# A nanobody against a Hexamita inflata helicase

The target is an ATP-dependent DNA helicase from Hexamita inflata, possibly just one domain of it.

Target sequence: MNKEELIEVQTAFKAFADKQNTIKLQLVHQLLLALGRPAAKTEIDQQSSAFGQLLTFDQFLTIYNLHGSDLSEELTGSLQPLVTESGIHIAQIRAVVTRFKINLDDDEVNELLREMNSDENGMVQLDKVVGVLMGK

Starting nanobody: QVQLQESGGGLVQAGGSLRLSCAASGSDFPILLMGWYRQAPGKQREFVAISFRGKARYAGSVKGRFTISRDNAKNTVYLQMNSLEPEDTAVYYCNVVTRRGSYWGQGTQVTVSA

Predicted complex (target, then binder):
Amino acid sequence: MNKEELIEVQTAFKAFADKQNTIKLQLVHQLLLALGRPAAKTEIDQQSSAFGQLLTFDQFLTIYNLHGSDLSEELTGSLQPLVTESGIHIAQIRAVVTRFKINLDDDEVNELLREMNSDENGMVQLDKVVGVLMGK
Amino acid sequence: QVQLQESGGGLVQAGGSLRLSCAASGSDFPILLMGWYRQAPGKQREFVAISFRGKARYAGSVKGRFTISRDNAKNTVYLQMNSLEPEDTAVYYCNVVTRRGSYWGQGTQVTVSA
């Protein structure tokens, strides 16, 4: 998580927080949805109730980090214009990853790109790119 | 306390459009979140769209077809539903959230015929 994402999450949390800087259990799921973290309500309620009826920012952030955004559709949309008959060049994939994976350092980005196993011309197929980035 | 009044539901053929409205009134302000959920027969209520601090988020199944918008002066949220499909058939619920709690409308039926 980079500093910009952390500030956004903190600002959203603070908008709902009480004077003790906690949020009510009942609001956790809706705040996650507002931050682009689609998850099942029953799963969120289970995870949140382990902390109690009021959650601190650190507890909320723990749950926030357990759930991904709907990145598959966003990644596909950003990558599709770059697709050629030979796939997508690894340098273009790095540029997109940097914009979407805002909480990765250079070593983590390099590891993801290595997993894509580009061909001799630096090309990767779209389904492989999306699969690696979504952890599948 | 917040009272919600939904309108705009109805019957439409596949490929058609509808615009839902939900007006919030009462004493529990400011309203921090406004959103739409839906429940099809025999299924659990699911997230459709949410508006928060000028940003809109959508469920994957409606992204690109539905648009949430908000008129803060009227405390009213809208859902423009385009390219409707039979699987969009559901009762649609308006939701608003304040620091004190979450409030729900009574729902409006949307039916999309083949």

The site is mostly helical. The target's Ala12, Ala15, Phe16, Leu31, Leu33 and Ala34 offer nonpolar surface, while its Glu8, Lys24, Gln26 and Gln30 offer polar partners. Numbering is sequential along each chain, not by an antibody scheme.

Every structure and every change in binding here is computed, not measured. Each design modifies the best one so far, called the template, and is compared with it. All substitutions are in the binder.

## Design 1: Leu32Met, Leu33Tyr, Arg99Trp

Binder residues Leu32 and Leu33 (CDR1) and Arg99 (CDR3) all touch target Phe16. The binder's Leu33 also meets target Gln30 and Ala34, and Arg99 hydrogen-bonds to the backbone of target Ala15.

With these substitutions, the interaction is predicted to be strongly disfavoured. No reliable pose emerges. Added aromatic bulk may crowd Phe16, but no single substitution can be blamed.

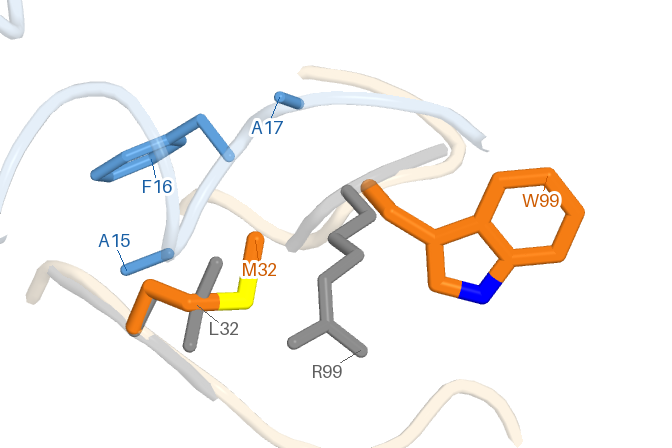
Arg99Trp and Leu32Met, overlaid on the template's pose near target Ala15 and Phe16, with old side chains gray, new ones orange and target residues blue. Only one of the repeated predictions is pictured each time, with dashes for its possible hydrogen bonds; the text follows the consensus of the predictions, so the two can differ.

## Design 2: Phe52Trp

Phe52Trp enlarges a CDR2 ring that lies against target Ala12, Phe16 and Ala34.

Predicted affinity is similar, so the template stays. Tryptophan keeps the same partners, while binder Arg57 loses its hydrogen bond to the backbone of target Ala34. The larger ring apparently fits but adds little.

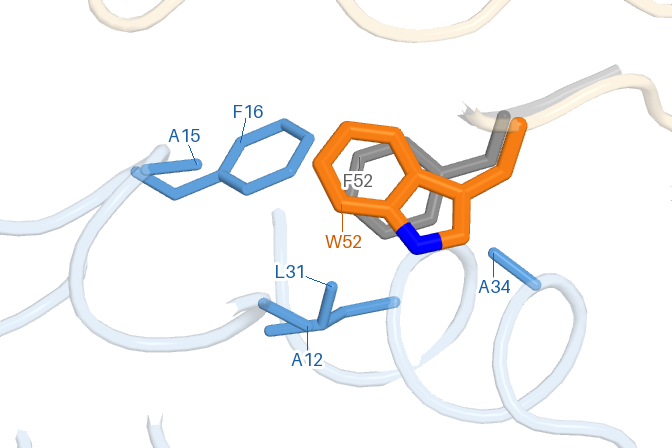
Phe52Trp beside target Ala12, Phe16 and Ala34.

## Design 3: Arg53Met

Arg53Met removes the charge from a CDR2 residue resting on target Thr11.

The computed outcome is a large decline in binding. Methionine finds no dependable placement, and the single original contact does not explain so large a loss.

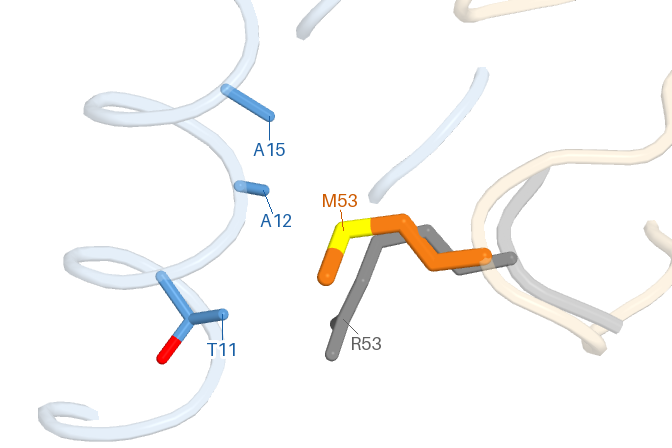
Arg53Met near target Thr11, Ala12 and Ala15.

## Design 4: Phe52Leu, Arg53Lys, Thr98Ile

Binder Phe52 covers target Ala12, Phe16 and Ala34, and Arg53 meets target Thr11. In CDR3, Thr98 only grazes target Leu27.

With all three replaced, the binder is expected to bind far worse. The pose is uncertain, so the cause stays open, but keeping a positive charge at position 53 is not enough in this combination.

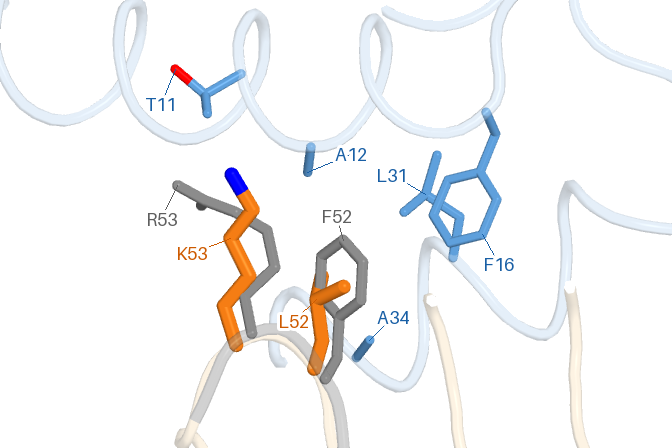
Phe52Leu and Arg53Lys near target Thr11, Ala12, Phe16 and Ala34.

## Design 5: Lys55Ile, Val97Ile, Ser102Asp

Lys55 in CDR2 forms a salt bridge with target Glu8. In CDR3, Val97 sits against target Phe16 and Ser102 brushes target Gln30.

Under these substitutions, the modelled interaction is disfavoured, and no trustworthy pose results. Isoleucine cannot form a salt bridge, which may contribute, although the other changes could matter as much.

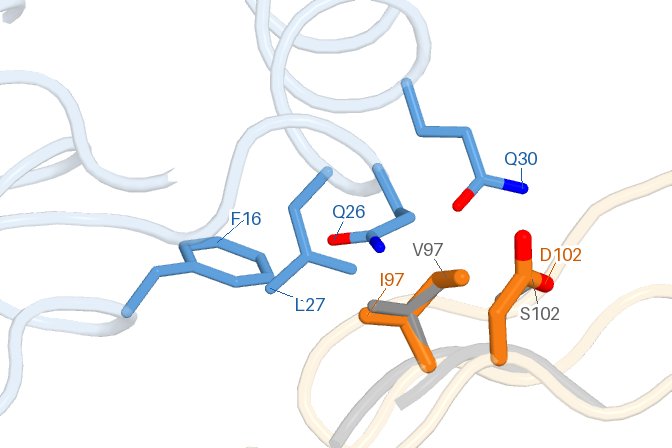
Val97Ile and Ser102Asp, overlaid on the template's pose near target Phe16 and Gln30.

## Design 6: Ile50Ala, Arg57Ile, Asn95Thr

Ile50 in CDR2 contacts target Leu33 and Ala34. Binder Arg57 lies along target Ala34, Leu35 and Gly36, hydrogen-bonding to the Ala34 backbone. Asn95 in CDR3 hydrogen-bonds to target Gln30.

This variant's predicted affinity is far lower, and its pose is unresolved. Alanine offers less packing surface and isoleucine lacks arginine's hydrogen-bond donors, so several supports may disappear together.

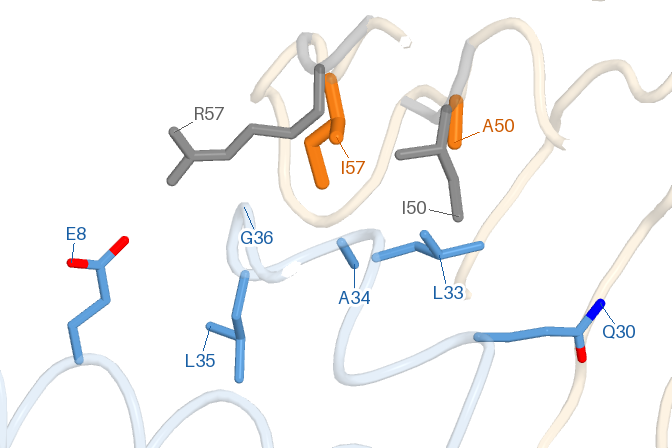
Arg57Ile and Ile50Ala, overlaid on the template's pose near target Leu33, Ala34, Leu35 and Gly36.

## Design 7: Arg53Gly, Arg99Glu

Two binder arginines are replaced: Arg53, against target Thr11, and Arg99, which touches target Phe16 and bonds to the backbone of Ala15.

The prediction is a decline in binding, without a credible pose. Glycine has no side chain to pack, and glutamate cannot donate a hydrogen bond to a backbone carbonyl. Either loss could be responsible.

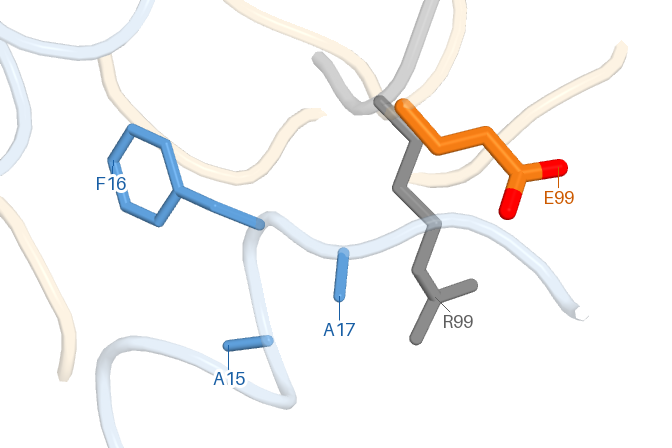
Arg99Glu beside target Ala15, Phe16 and Ala17.

## Design 8: Leu33Ile, Phe52Leu, Arg53Met

The binder's Leu33 touches target Phe16, Gln30 and Ala34. Its Phe52 touches target Ala12, Phe16 and Ala34, and its Arg53 touches target Thr11.

With these substitutions, the binder ends up binding better in the model, and this design becomes the template. Ile33 keeps Phe16 and Ala34 but trades Gln30 for target Leu31. Leu52 retains only Ala34, while Met53 covers both Thr11 and Ala12. Binder Arg100 gains a backbone hydrogen bond to target Gln26.

Arg53Met fares badly alone, and Phe52Leu appears in an earlier unfavourable combination. These side chains probably fit as a set, with methionine taking over surface that the ring vacates, but none can be credited individually.

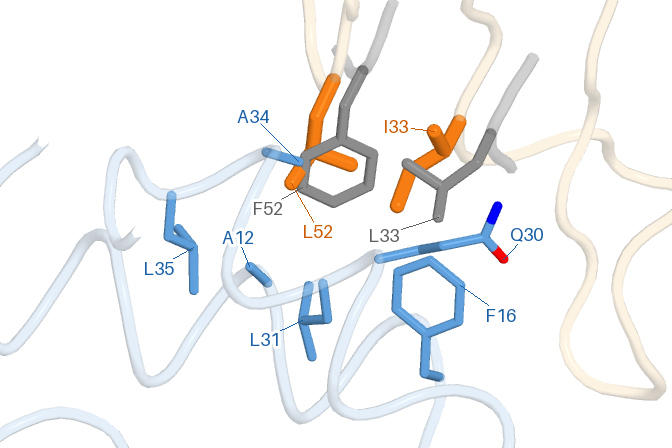
Leu33Ile and Phe52Leu near target Phe16, Leu31 and Ala34.

## Design 9: Arg100Glu

Arg100Glu reverses the charge of a CDR3 residue whose backbone hydrogen-bonds to target Lys24 and Gln26.

The interaction is predicted to be favoured, and Glu100 joins the template. It keeps the backbone bonds and adds a salt bridge with Lys24. Replacing like charges with opposite ones is the likely benefit. Meanwhile, binder Arg57 loses a salt bridge it makes with target Glu8 in the preceding template, and Arg99 loses its bond to target Ala15.

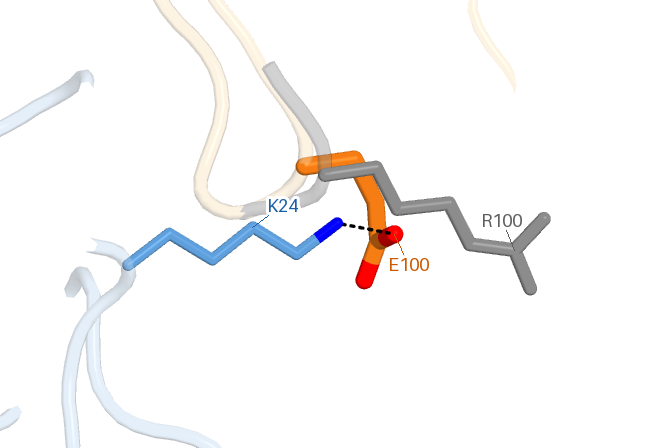
Arg100Glu beside target Lys24.

## Design 10: Gly101Ala

Gly101Ala adds a methyl group where CDR3 skims target Gln26 and Leu27.

Computed affinity is similar, and the template is unchanged. Alanine only brushes Leu27, probably too lightly to matter.

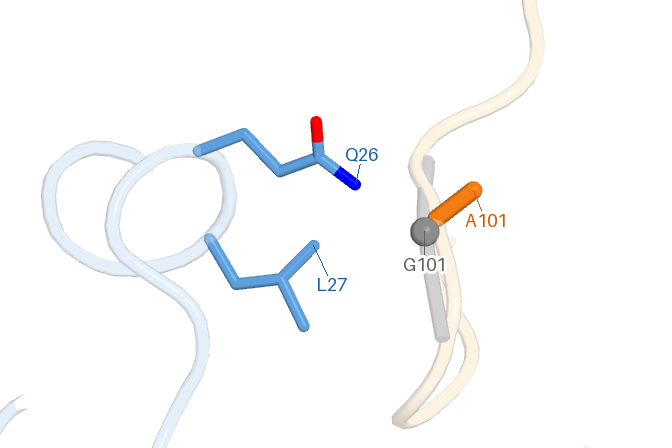
Gly101Ala near target Gln26 and Leu27.

## Design 11: Lys55Asn, Ala56Pro, Asn95Val

Binder Lys55 pairs with target Glu8, Ala56 has no stable target contact, and Asn95 hydrogen-bonds to target Gln30.

The expected outcome is a large decline in binding, with no well-defined pose. Asparagine lacks the charge for the salt bridge, valine cannot make the side-chain hydrogen bond, and proline may distort CDR2. Their effects cannot be separated.

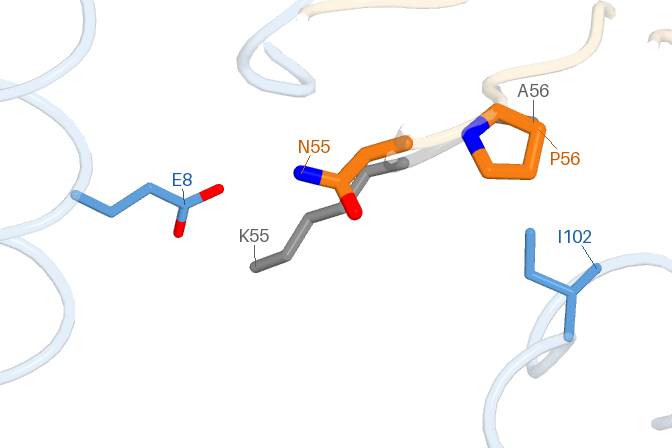
Lys55Asn and Ala56Pro, overlaid on the template's pose near target Glu8 and Ile102.

## Design 12: Ser102Arg

Ser102Arg replaces a binder serine that, in this template, hydrogen-bonds to target Gln30.

The binder is predicted to bind far worse, and no convincing pose is found. A long, charged side chain may simply not fit where a small hydroxyl approaches the target helix.

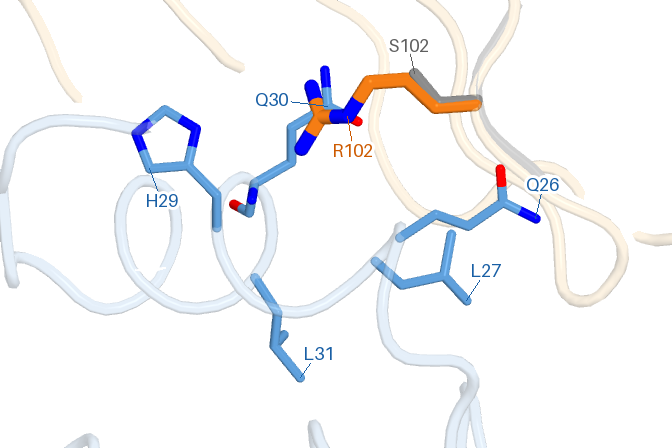
Ser102Arg, overlaid on the template's pose near target Gln26, Leu27 and Gln30.

## Design 13: Asn95Ser, Gly101Ala

Binder Asn95 hydrogen-bonds to target Gln30, while Gly101 lightly touches target Gln26 and Leu27.

Under this pair of substitutions, the modelled interaction is favoured, and both enter the template. Ser95 keeps the bond to Gln30, and Ala101 remains peripheral. Binder Ile33 regains contact with target Leu31, and Arg57 recovers its salt bridge with target Glu8.

Because Gly101Ala alone is neutral, Asn95Ser probably supplies the gain, perhaps with help from alanine. A shorter polar side chain may let the surfaces settle together while preserving the bond.

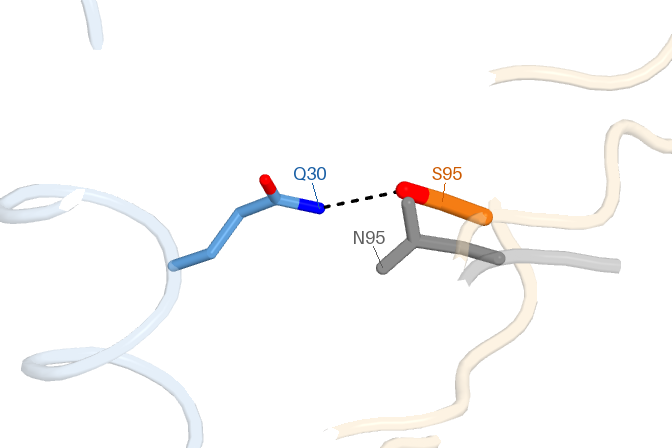
Asn95Ser beside target Gln30.

## Design 14: Leu32Phe

Leu32Phe puts a ring where binder Leu32 now rests on target Ala15 and Phe16.

Predicted affinity is lower, so the template stands. Phe32 keeps both partners, but binder Leu52, which reaches target Phe16 in the template, loses it and meets target Leu35 instead. The extra bulk may disturb neighbouring packing.

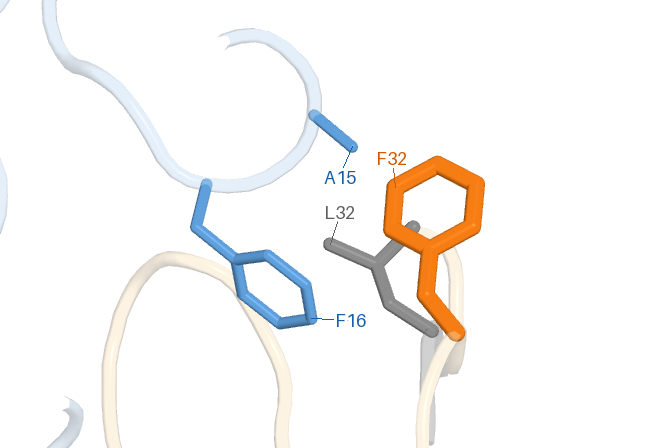
Leu32Phe beside target Ala15 and Phe16.

## Design 15: Ala56Gly, Val97Leu, Thr98Asn

Binder Ala56 has no lasting target contact, Val97 lies against target Phe16 and Gln30, and Thr98 grazes target Phe16 and Leu27.

The computed result is a decline in binding. Leu97 additionally reaches target Leu27, while Gly56 and Asn98 leave their positions' contacts unchanged. Binder Leu52 again exchanges target Phe16 for Leu35. Crowding near Phe16 is plausible, though glycine could also loosen CDR2.

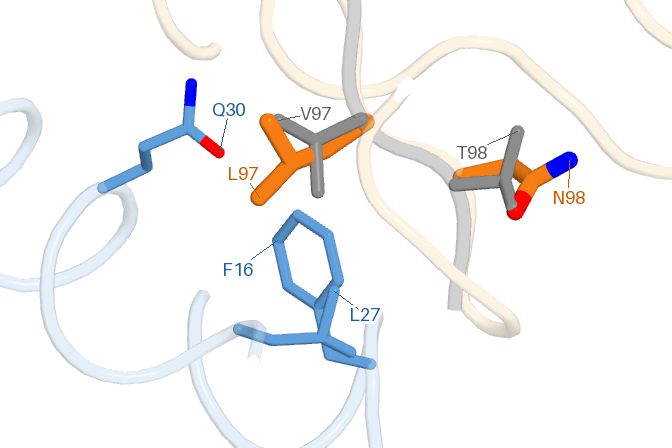
Val97Leu and Thr98Asn near target Phe16, Leu27 and Gln30.

## The resulting nanobody

Design 13 is the best overall, carrying Leu33Ile, Phe52Leu, Arg53Met, Asn95Ser, Arg100Glu and Gly101Ala. It is predicted to bind far better than the start, with moderate confidence in the modelled interface.

Final sequence: QVQLQESGGGLVQAGGSLRLSCAASGSDFPILIMGWYRQAPGKQREFVAISLMGKARYAGSVKGRFTISRDNAKNTVYLQMNSLEPEDTAVYYCSVVTREASYWGQGTQVTVSA

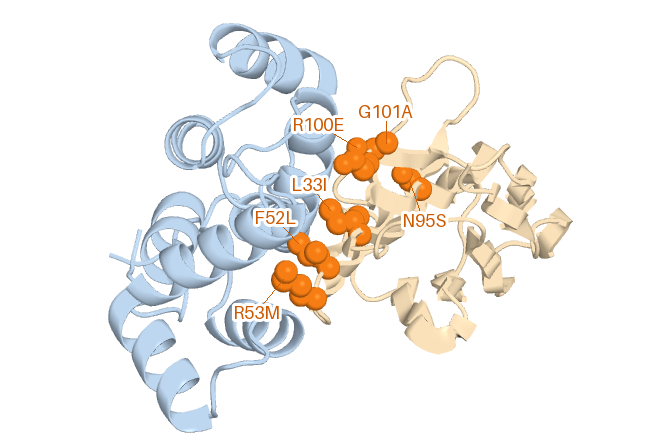
The final complex, with the target pale blue, the binder pale orange and side chains that differ from the start shown as orange spheres.

## What this target wants from a binder

The predictions favour mid-sized aliphatic side chains around target Phe16 and Ala34, supplied by binder Leu32, Ile33, Ile50, Leu52 and Val97. Binder Arg99 also rests on Phe16, and framework Tyr37 and Phe47 cover target Leu33. Met53 suits target Thr11 and Ala12, but is favoured only alongside Ile33 and Leu52.

Around this core, they favour complementary charges: binder Glu100 opposite target Lys24, and Lys55 and Arg57 opposite target Glu8. Arg57 also bonds to the backbone of target Ala34. Target Gln30 is best served by small hydrogen-bonding side chains, binder Ser95 and Ser102, together with Tyr37.

They argue against phenylalanine at binder position 32 and arginine at 102. Less certainly, since these changes come only in groups, they argue against removing the positive charges at 55, 57 and 99 or making position 95 nonpolar.